Designing a nanobody against CyaY

The target was the iron donor protein CyaY from Buchnera aphidicola.

Target sequence: MQMDNNQYHQLVDHVMLQIQNYLDFYINSHEIDCEIKYNMLIIEFKNKNQIIINKQEFLQEIWMATKDTGYHFQYKNQNWICKRTDINFWTIISQCCFLECNVPFYFNQKK

Starting nanobody, numbered sequentially along the chain: QVQLQESGGGLVQPGGSLRLSCTASESISRLLYIGWYRQISGKERELVARIIPVDDSIDYSDSVKGRFTITRDNTKNTVYLQMNSLKRGDTAVYYCNALRLGRGGDRDIWGQGTQVTVSS

Predicted structure:
């Protein structure tokens, strides 16, 4: 079962805005820059390492690149799930950010 | 390199209990997950339970929900699997397993395994 292109973009745009909104609140405390550019979201940490999140429309996936490796996510049961680990997107991006900053990130949780 | 040391396996009657321990050589908070897989003879390894430290969520396989409980002690870098109401079908080698994200791809980490036998 595949989404149409409009549904795909709406879901991924929501993910990117959620990241941007969280980091906008967070940025003043930890010197993290976040920019949405075309079909990419770029997170830049104080040490200049980056996390880059791309739309992959033809595959209906989210791709995330770190300095170390890449992750590919499929939409399953209303969640974005990493194809390699079966762990959801929010958990993986939170861990990646924690490894860069040594402080916790709670993208998908209410305070 | 992260290492995992398991203990606590053994022989138990149906309905009995065992507690497994797994100690990591570094902080559990740096792992994407840590927990337990098991391998029933002649089958592939299957997830039993795991903790995801970044958000404290816990995943259980359906076959153990309500009977097994995973907990952690961060000060000892240890996770515990309390296994209650054991059944003959729980007989397996239980492996502590963790995944560390990082350089050169993710590093899948396994303990040596501990035998759990449920037999009357």
């Amino acid at each position: 079962m595949q989404m149409d292109n409009n549904q795909y973009h709406q879901l991924v745009d929501h993910v990117m805005l959620q990241i941007q909104n969280y980091l906008d609140f967070y940025i003043n405390s930890h010197e993290i820059d976040c920019e949405i550019k075309y079909n990419m979201l770029i997170i830049e940490f104080k040490n200049k390492n980056q996390i880059i999140i791309n739309k992959q429309e033809f595959l209906q996936e989210i791709w995330m690149a770190t300095k170390d490796t890449g992750y590919h996510f499929q939409y399953k049961n209303q969640n974005w799930i990493c194809k390699r680990t079966d762990i959801n997107f929010w958990t993986i991006i939170s861990q990646c950010c924690f490894l860069e900053c040594n402080v916790p990130f709670y993208f998908n949780q209410k305070k | 390199q992260v290492q995992l040391q398991e203990s606590g396996g053994g022989l138990v009657q149906p309905g009995g209990s065992l507690r497994l321990s797994c100690t990591a050589s570094e902080s559990i908070s740096r792992l994407l997950y840590i927990g337990w897989y098991r391998q029933i003879s002649g089958k592939e390894r299957e997830l039993v339970a795991r903790i995801i430290p970044v958000d404290d969520s816990i995943d259980y396989s359906d076959s153990v929900k309500g009977r097994f409980t995973i907990t952690r002690d961060n000060t000892k870098n240890t996770v515990y699997l309390q296994m209650n109401s054991l059944k003959r079908g729980d007989t397996a080698v239980y492996y502590c397993n963790a995944l560390r994200l990082g350089r050169g791809g993710d590093r899948d980490i396994w303990g040596q395994g501990t035998q759990v036998t449920v037999s009357s």

Every structure and every effect on binding described here was computed, not measured.

The first round made the binder mutations Arg30Asn in CDR1 and Val54Asn in CDR2, and computed binding went up sharply. Asn30 kept a backbone hydrogen bond to target Gln95 but gave up the arginine's contacts with target Leu99 and Asn102. Val54 had rested on target Thr91 and Ser94, which Asn54 only grazed. These thinner contacts did not explain the gain, and neither mutation could be credited alone. The double mutant became the baseline.

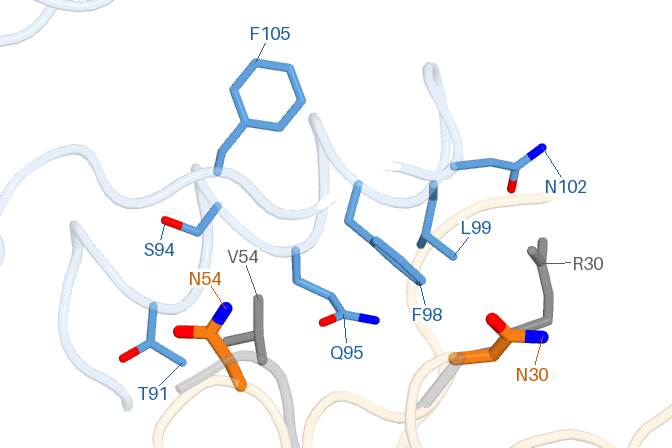
Arg30Asn and Val54Asn near target Thr91, Ser94, Gln95, Leu99 and Asn102, with old side chains gray, new ones orange and target residues blue. Dashes in these pictures mark polar contacts in a single prediction; the text follows the consensus of the predictions, so the two can differ.

Round two tried Ser29Leu, Asn54Val, Gly104Glu and Asp106Pro, and predicted binding was essentially unchanged. Leu29 made the same contacts as serine, while Glu104 lost the glycine's backbone hydrogen bond to target Asp68. In CDR3, Pro106 gave up the aspartate's hydrogen bond to target Tyr71 and salt bridge to Arg84, but lay against both residues and Thr85. Packing may have compensated for the lost polar bonds. The baseline stayed.

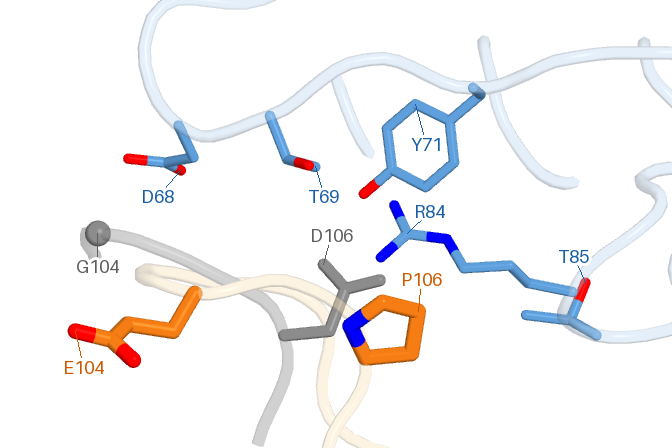
Asp106Pro and Gly104Glu with target Asp68, Tyr71, Arg84 and Thr85.

In round three, Ser29Leu, Leu32Val, Asn54Val and Arg103Ile were strongly disfavored by the calculation and were dropped. Binder Leu32 in CDR1 had reached target Ile87, Thr91, Ile92 and Gln95, whereas the shorter valine met only Ile87 and Gln95. Binder positions 29 and 103 also lost backbone hydrogen bonds. Since Leu29 and Val54 had been tolerated in round two, suspicion fell on the changes at 32 and 103.

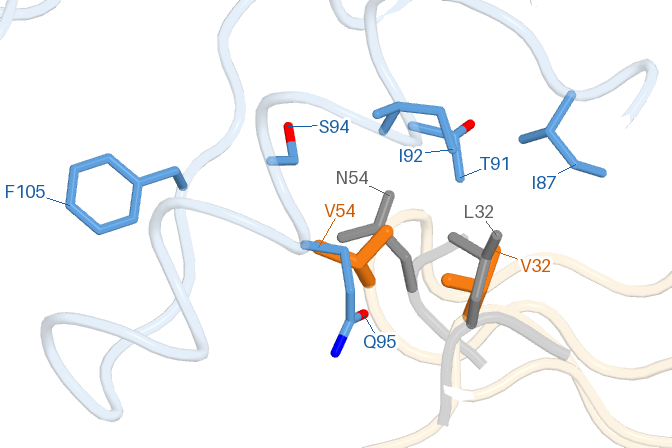
Leu32Val and Asn54Val with target Ile87, Thr91, Ile92, Ser94 and Gln95.

Asn30Arg and Gly104Ser came in round four, and computed binding went down steeply. Arg30 recovered its contacts with target Leu99 and Asn102, but Ser104 lost the backbone hydrogen bond to target Asp68, and binder Ser29 came away from target Phe98. The contacts gave no clear cause, since the Asp68 bond had also gone in round two without a net cost. Neither mutation was kept.

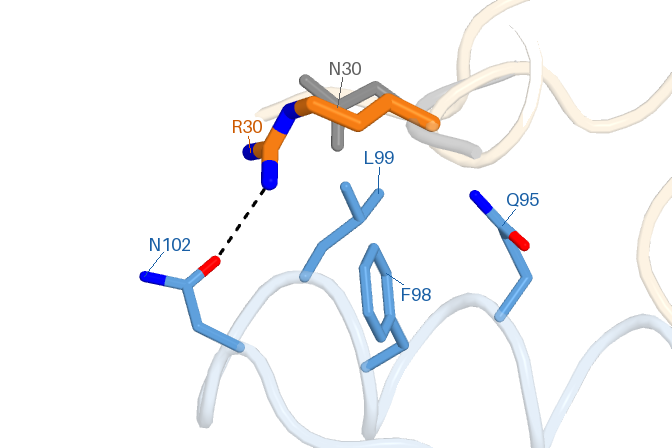
Asn30Arg with target Gln95, Phe98, Leu99 and Asn102.

Round five combined Ser29Arg, Asn30Arg, Leu101Val and Arg103Tyr, and predicted binding improved. Arg29 added a second hydrogen bond to target Gln95 while still lying against Phe98, a double role suited to a long side chain with a polar tip. Arg30 again reached target Leu99 and Asn102. In CDR3, Val101 touched target Tyr71 as well as Gln95, and Tyr103 traded a backbone bond to target Asp68 for packing against Asn49, Thr66 and Lys67. Binder Arg50 and Ile52 also settled against target Ile87. The credit could not be divided, and all four mutations entered the baseline.

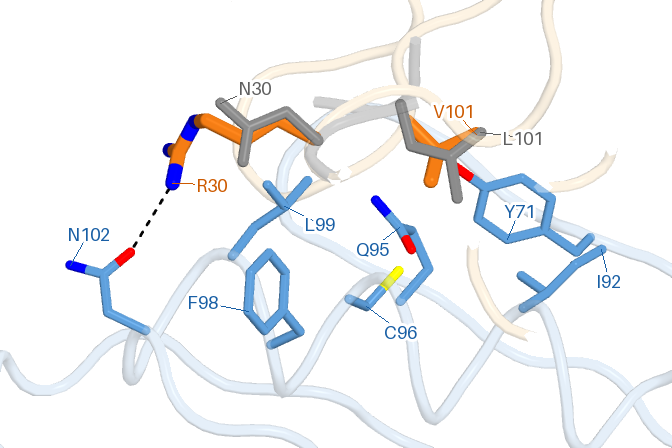
Leu101Val and Asn30Arg with target Tyr71, Gln95, Cys96, Leu99 and Asn102.

With Tyr103Asn alone in round six, computed binding went up. The tyrosine had simply leaned on target Asn49, Thr66 and Lys67. Asparagine stayed against Asn49 and formed hydrogen bonds to target Glu100 and to the backbones of Gln50 and Lys67. A small amide, able both to donate and to accept hydrogen bonds, apparently suited this polar site better than an aromatic ring. Asn103 was carried forward.

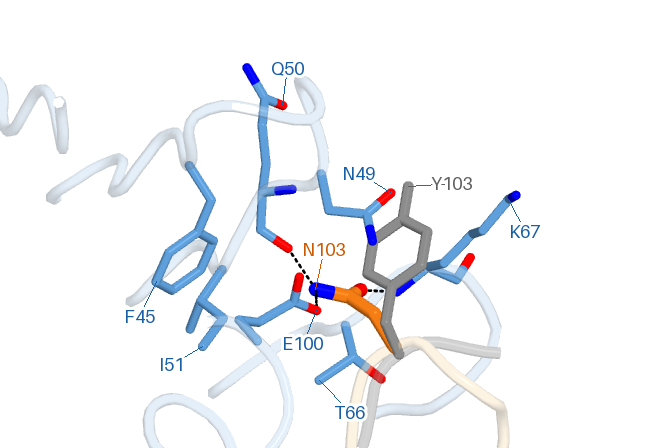
Tyr103Asn with target Asn49, Gln50, Thr66, Lys67 and Glu100.

Round seven introduced Arg30Tyr, Leu32Ile, Asn54Asp and Arg100Leu, which greatly reduced predicted binding. Tyr30 lay against target Phe98 and Leu99 but had neither of the arginine's hydrogen bonds, and neighboring Arg29 lost both of its bonds to target Gln95. Ile32 held target Ile87 but no longer reached Ile92 or Gln95. Asp54 gained a hydrogen bond to target Thr91, and binder position 100 had little contact either way. A looser CDR1 grip on the target helix was the likely cost, and the baseline stood.

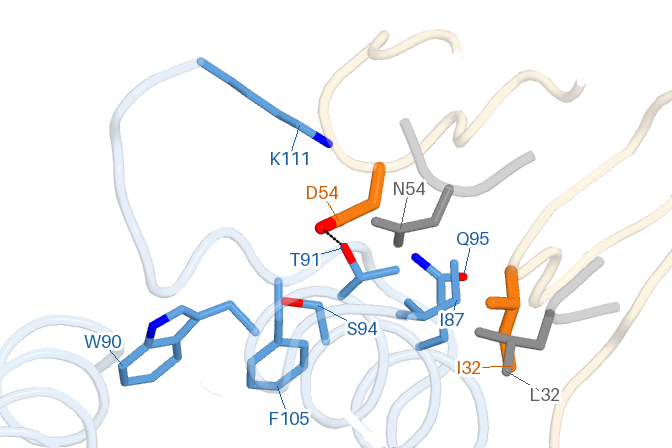
Asn54Asp and Leu32Ile with target Ile87, Thr91, Ser94 and Gln95.

The calculation strongly disfavored Tyr33Met and Gly102Ser in round eight, and both were discarded. Binder Tyr33 had covered target Thr85 and Ile87, and the backbone of binder Gly102 had bonded to target Tyr71. The variant could not be placed reliably, so its contacts were unknown. Losing the flat ring or crowding the glycine's position could each have been responsible.

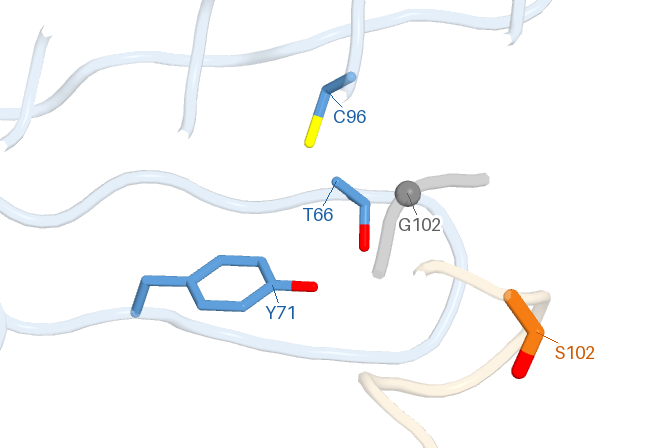
Gly102Ser, laid onto the earlier design's pose, with target Thr66, Tyr71 and Cys96.

Round nine tested Arg29Trp, and computed binding went down. Tryptophan kept the backbone hydrogen bond to target Gln95 but lost the other bond to that residue and the contact with Phe98. Serine, leucine and arginine had all touched Phe98, so the bulky, rigid indole probably fitted poorly there, despite the prospect of aromatic stacking. Arg29 remained.

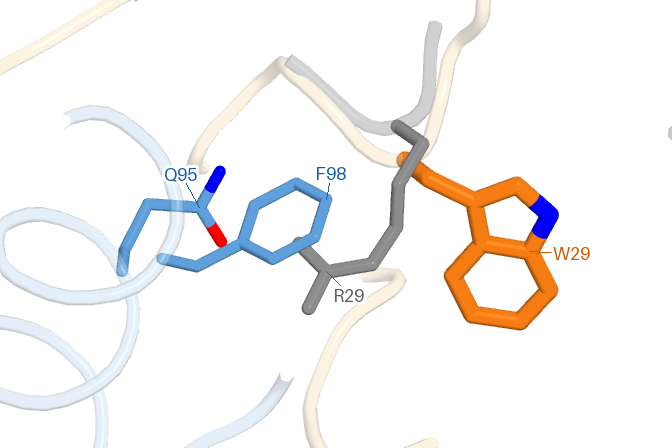
Arg29Trp with target Gln95 and Phe98.

For Ile52Leu and Leu99Met in round ten, predicted binding was much reduced. In CDR2, Leu52 rested on target Ile87 just as isoleucine had, and binder position 99 in CDR3 only brushed target Arg84 before and after. The main differences lay elsewhere: binder Arg29 lost target Phe98 and one bond to Gln95, while binder Asn54 moved from target Thr91 to Gln95. These conservative changes may have shifted the loops, and they were not kept.

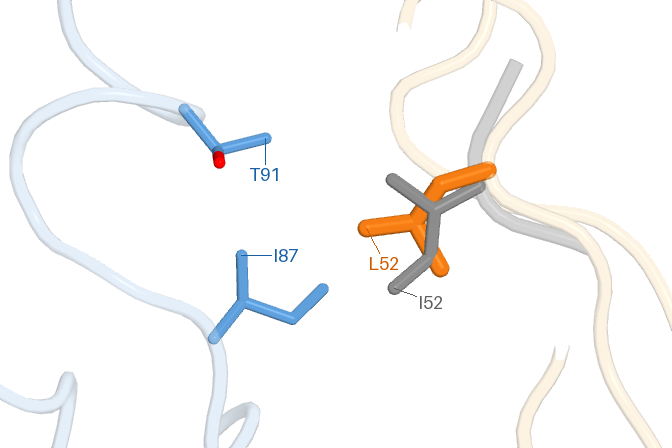
Ile52Leu with target Ile87 and Thr91.

Round eleven made the single CDR1 mutation Leu31Tyr, and computed binding fell a long way. Both side chains made only glancing contact with target Gln95, so the contacts did not account for the result. Leu31 may help shape the loop that presents its neighbors to the target. It stayed in the baseline.

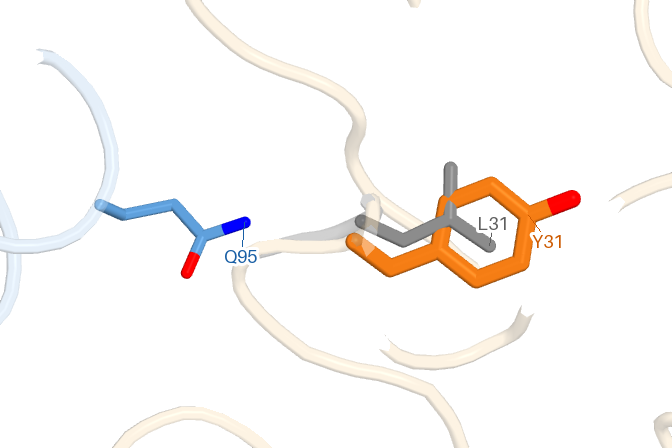
Leu31Tyr with target Gln95.

Asn54Val, Asn103Ile, Gly105Arg and Asp106Ala, in round twelve, were heavily disfavored by the calculation and left the baseline as it was. No dependable binding position emerged. Isoleucine could not supply the side-chain hydrogen bonds of binder Asn103, and alanine could not replace the salt bridge from binder Asp106 to target Arg84. Arg105 also added positive charge to that loop. The likeliest reading was that CDR3 had lost too many polar anchors at once.

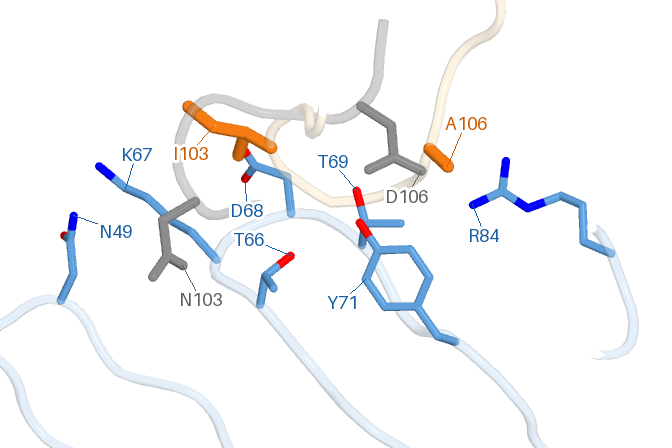
Asn103Ile and Asp106Ala, laid onto the earlier design's pose, with target Asn49, Lys67, Tyr71 and Arg84.

Round thirteen tried Leu32Phe by itself, and predicted binding was sharply reduced. The leucine had nestled among target Ile87, Ile92 and Gln95, but with phenylalanine the complex could not be modelled with confidence. The ring was probably too large for that space. Together with the shorter reach of valine and isoleucine, this suggested that shape mattered here as well as hydrophobicity. Leu32 was retained.

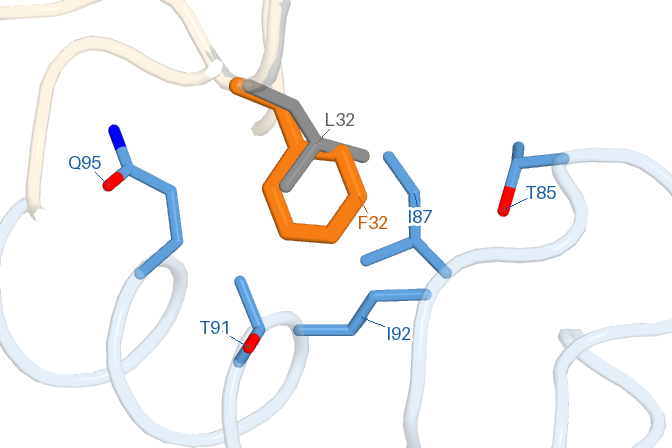
Leu32Phe, laid onto the earlier design's pose, with target Ile87, Thr91, Ile92 and Gln95.

In round fourteen, Leu32Phe was joined by Tyr33Asn, Arg50Ser and Leu99Ile, and computed binding went far down. Again the placement was uncertain. Binder Tyr33 and Arg50 had both touched target Ile87, and Arg50 had bonded to the backbone of target Thr85, contacts that shorter side chains would struggle to make. However, Phe32 alone had already caused a large loss, so little could be learned about the other three. None was adopted.

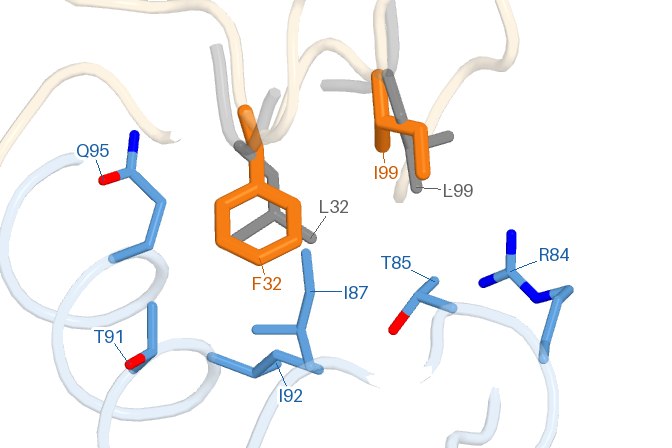
Leu32Phe and Leu99Ile, laid onto the earlier design's pose, with target Arg84, Thr85, Ile87 and Ile92.

Round fifteen paired Asn103Leu with Asp106Leu, and predicted binding was greatly reduced. Leu103 made no lasting contact where asparagine had bonded to target Gln50, Lys67 and Glu100. Leu106 lay against target Tyr71 and Arg84 without the aspartate's hydrogen bond or salt bridge. Proline had made a similar trade in round two, so position 103 was the stronger suspect, though it was not isolated here. The baseline held.

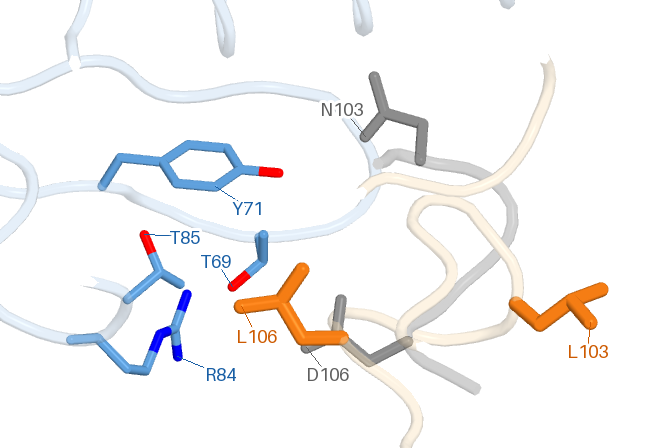
Asn103Leu and Asp106Leu, with the old binder laid onto the new pose, beside target Thr69, Tyr71, Arg84 and Thr85.

The calculation came out strongly against Leu31Met, Val101Ala, Gly102Phe and Asp106Glu in round sixteen, and all were set aside. There was no trustworthy model from which to read new contacts. Binder Val101 had fitted against target Tyr71, Gln95 and Cys96, a space alanine would probably underfill. Phenylalanine added bulk where the backbone of binder Gly102 had approached target Tyr71, and glutamate lengthened the side chain that had paired with target Arg84. Any of the four could have contributed.

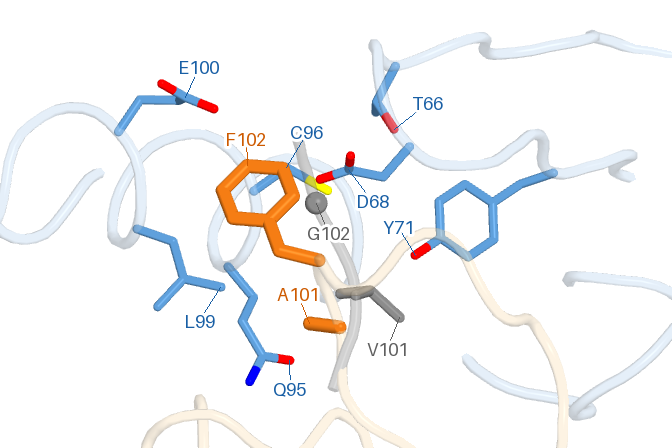
Val101Ala and Gly102Phe with target Thr66, Tyr71, Gln95 and Cys96.

Round seventeen brought Arg29Leu, Leu32Val, Asn54Val and Asn103Glu, and computed binding dropped steeply. This variant also lacked a convincing fit. Leu29 had no polar tip for target Gln95, and Val32 shortened a central hydrophobic contact. Glu103 would put a negative charge near target Glu100, where asparagine had made a hydrogen bond, so repulsion was plausible. The mutations were not carried forward.

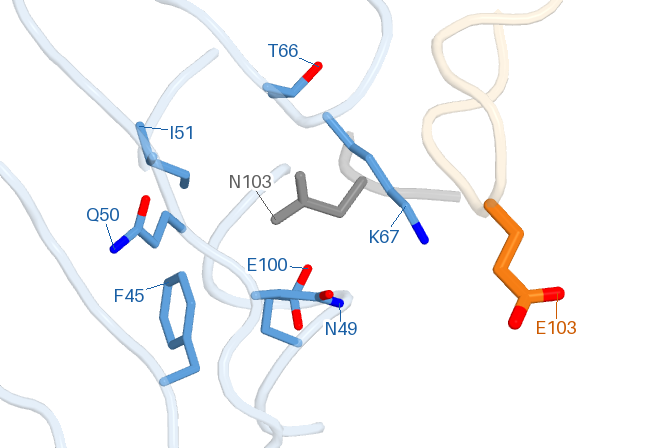
Asn103Glu, laid onto the earlier design's pose, with target Asn49, Gln50, Lys67 and Glu100.

The best design overall was the one from round six. It differed from the start by Ser29Arg, Val54Asn, Leu101Val and Arg103Asn, and had a confidently modelled interface and far better predicted binding.

Final sequence: QVQLQESGGGLVQPGGSLRLSCTASESIRRLLYIGWYRQISGKERELVARIIPNDDSIDYSDSVKGRFTITRDNTKNTVYLQMNSLKRGDTAVYYCNALRVGNGGDRDIWGQGTQVTVSS

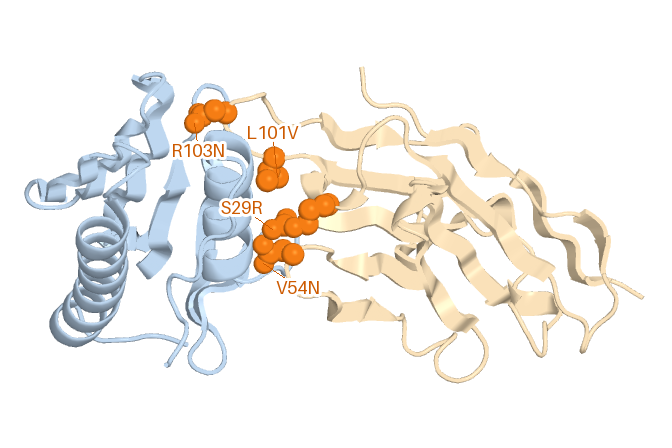
The final complex, with the target pale blue, the binder pale orange and side chains that differ from the start as orange spheres.

The predictions favored a binder with a hydrophobic center and polar anchors around it. At the center, binder Leu32 fitted against target Ile87, Ile92 and Gln95, with binder Tyr33, Arg50 and Ile52 also covering Ile87. Along the target helix, binder Arg29 bonded to Gln95 and lay against Phe98, and binder Asn54 rested on Thr91. Binder Arg30 reached target Leu99 and Asn102, although the evidence for arginine there was mixed.

In CDR3, the clearest preference was for a small, neutral hydrogen-bonding side chain, Asn103, facing target Gln50, Lys67 and Glu100. The favored design also placed compact Val101 and Gly102 against target Tyr71 and paired Asp106 with target Arg84, though proline at 106 was tolerated in one combination.

The predictions argued most directly against the aromatic replacements Trp29, Tyr31 and Phe32, and for asparagine over tyrosine at 103. Less certainly, because other mutations came with them, they disfavored valine or isoleucine at 32, replacing Tyr33 or Gly102, and aliphatic or acidic side chains at 103.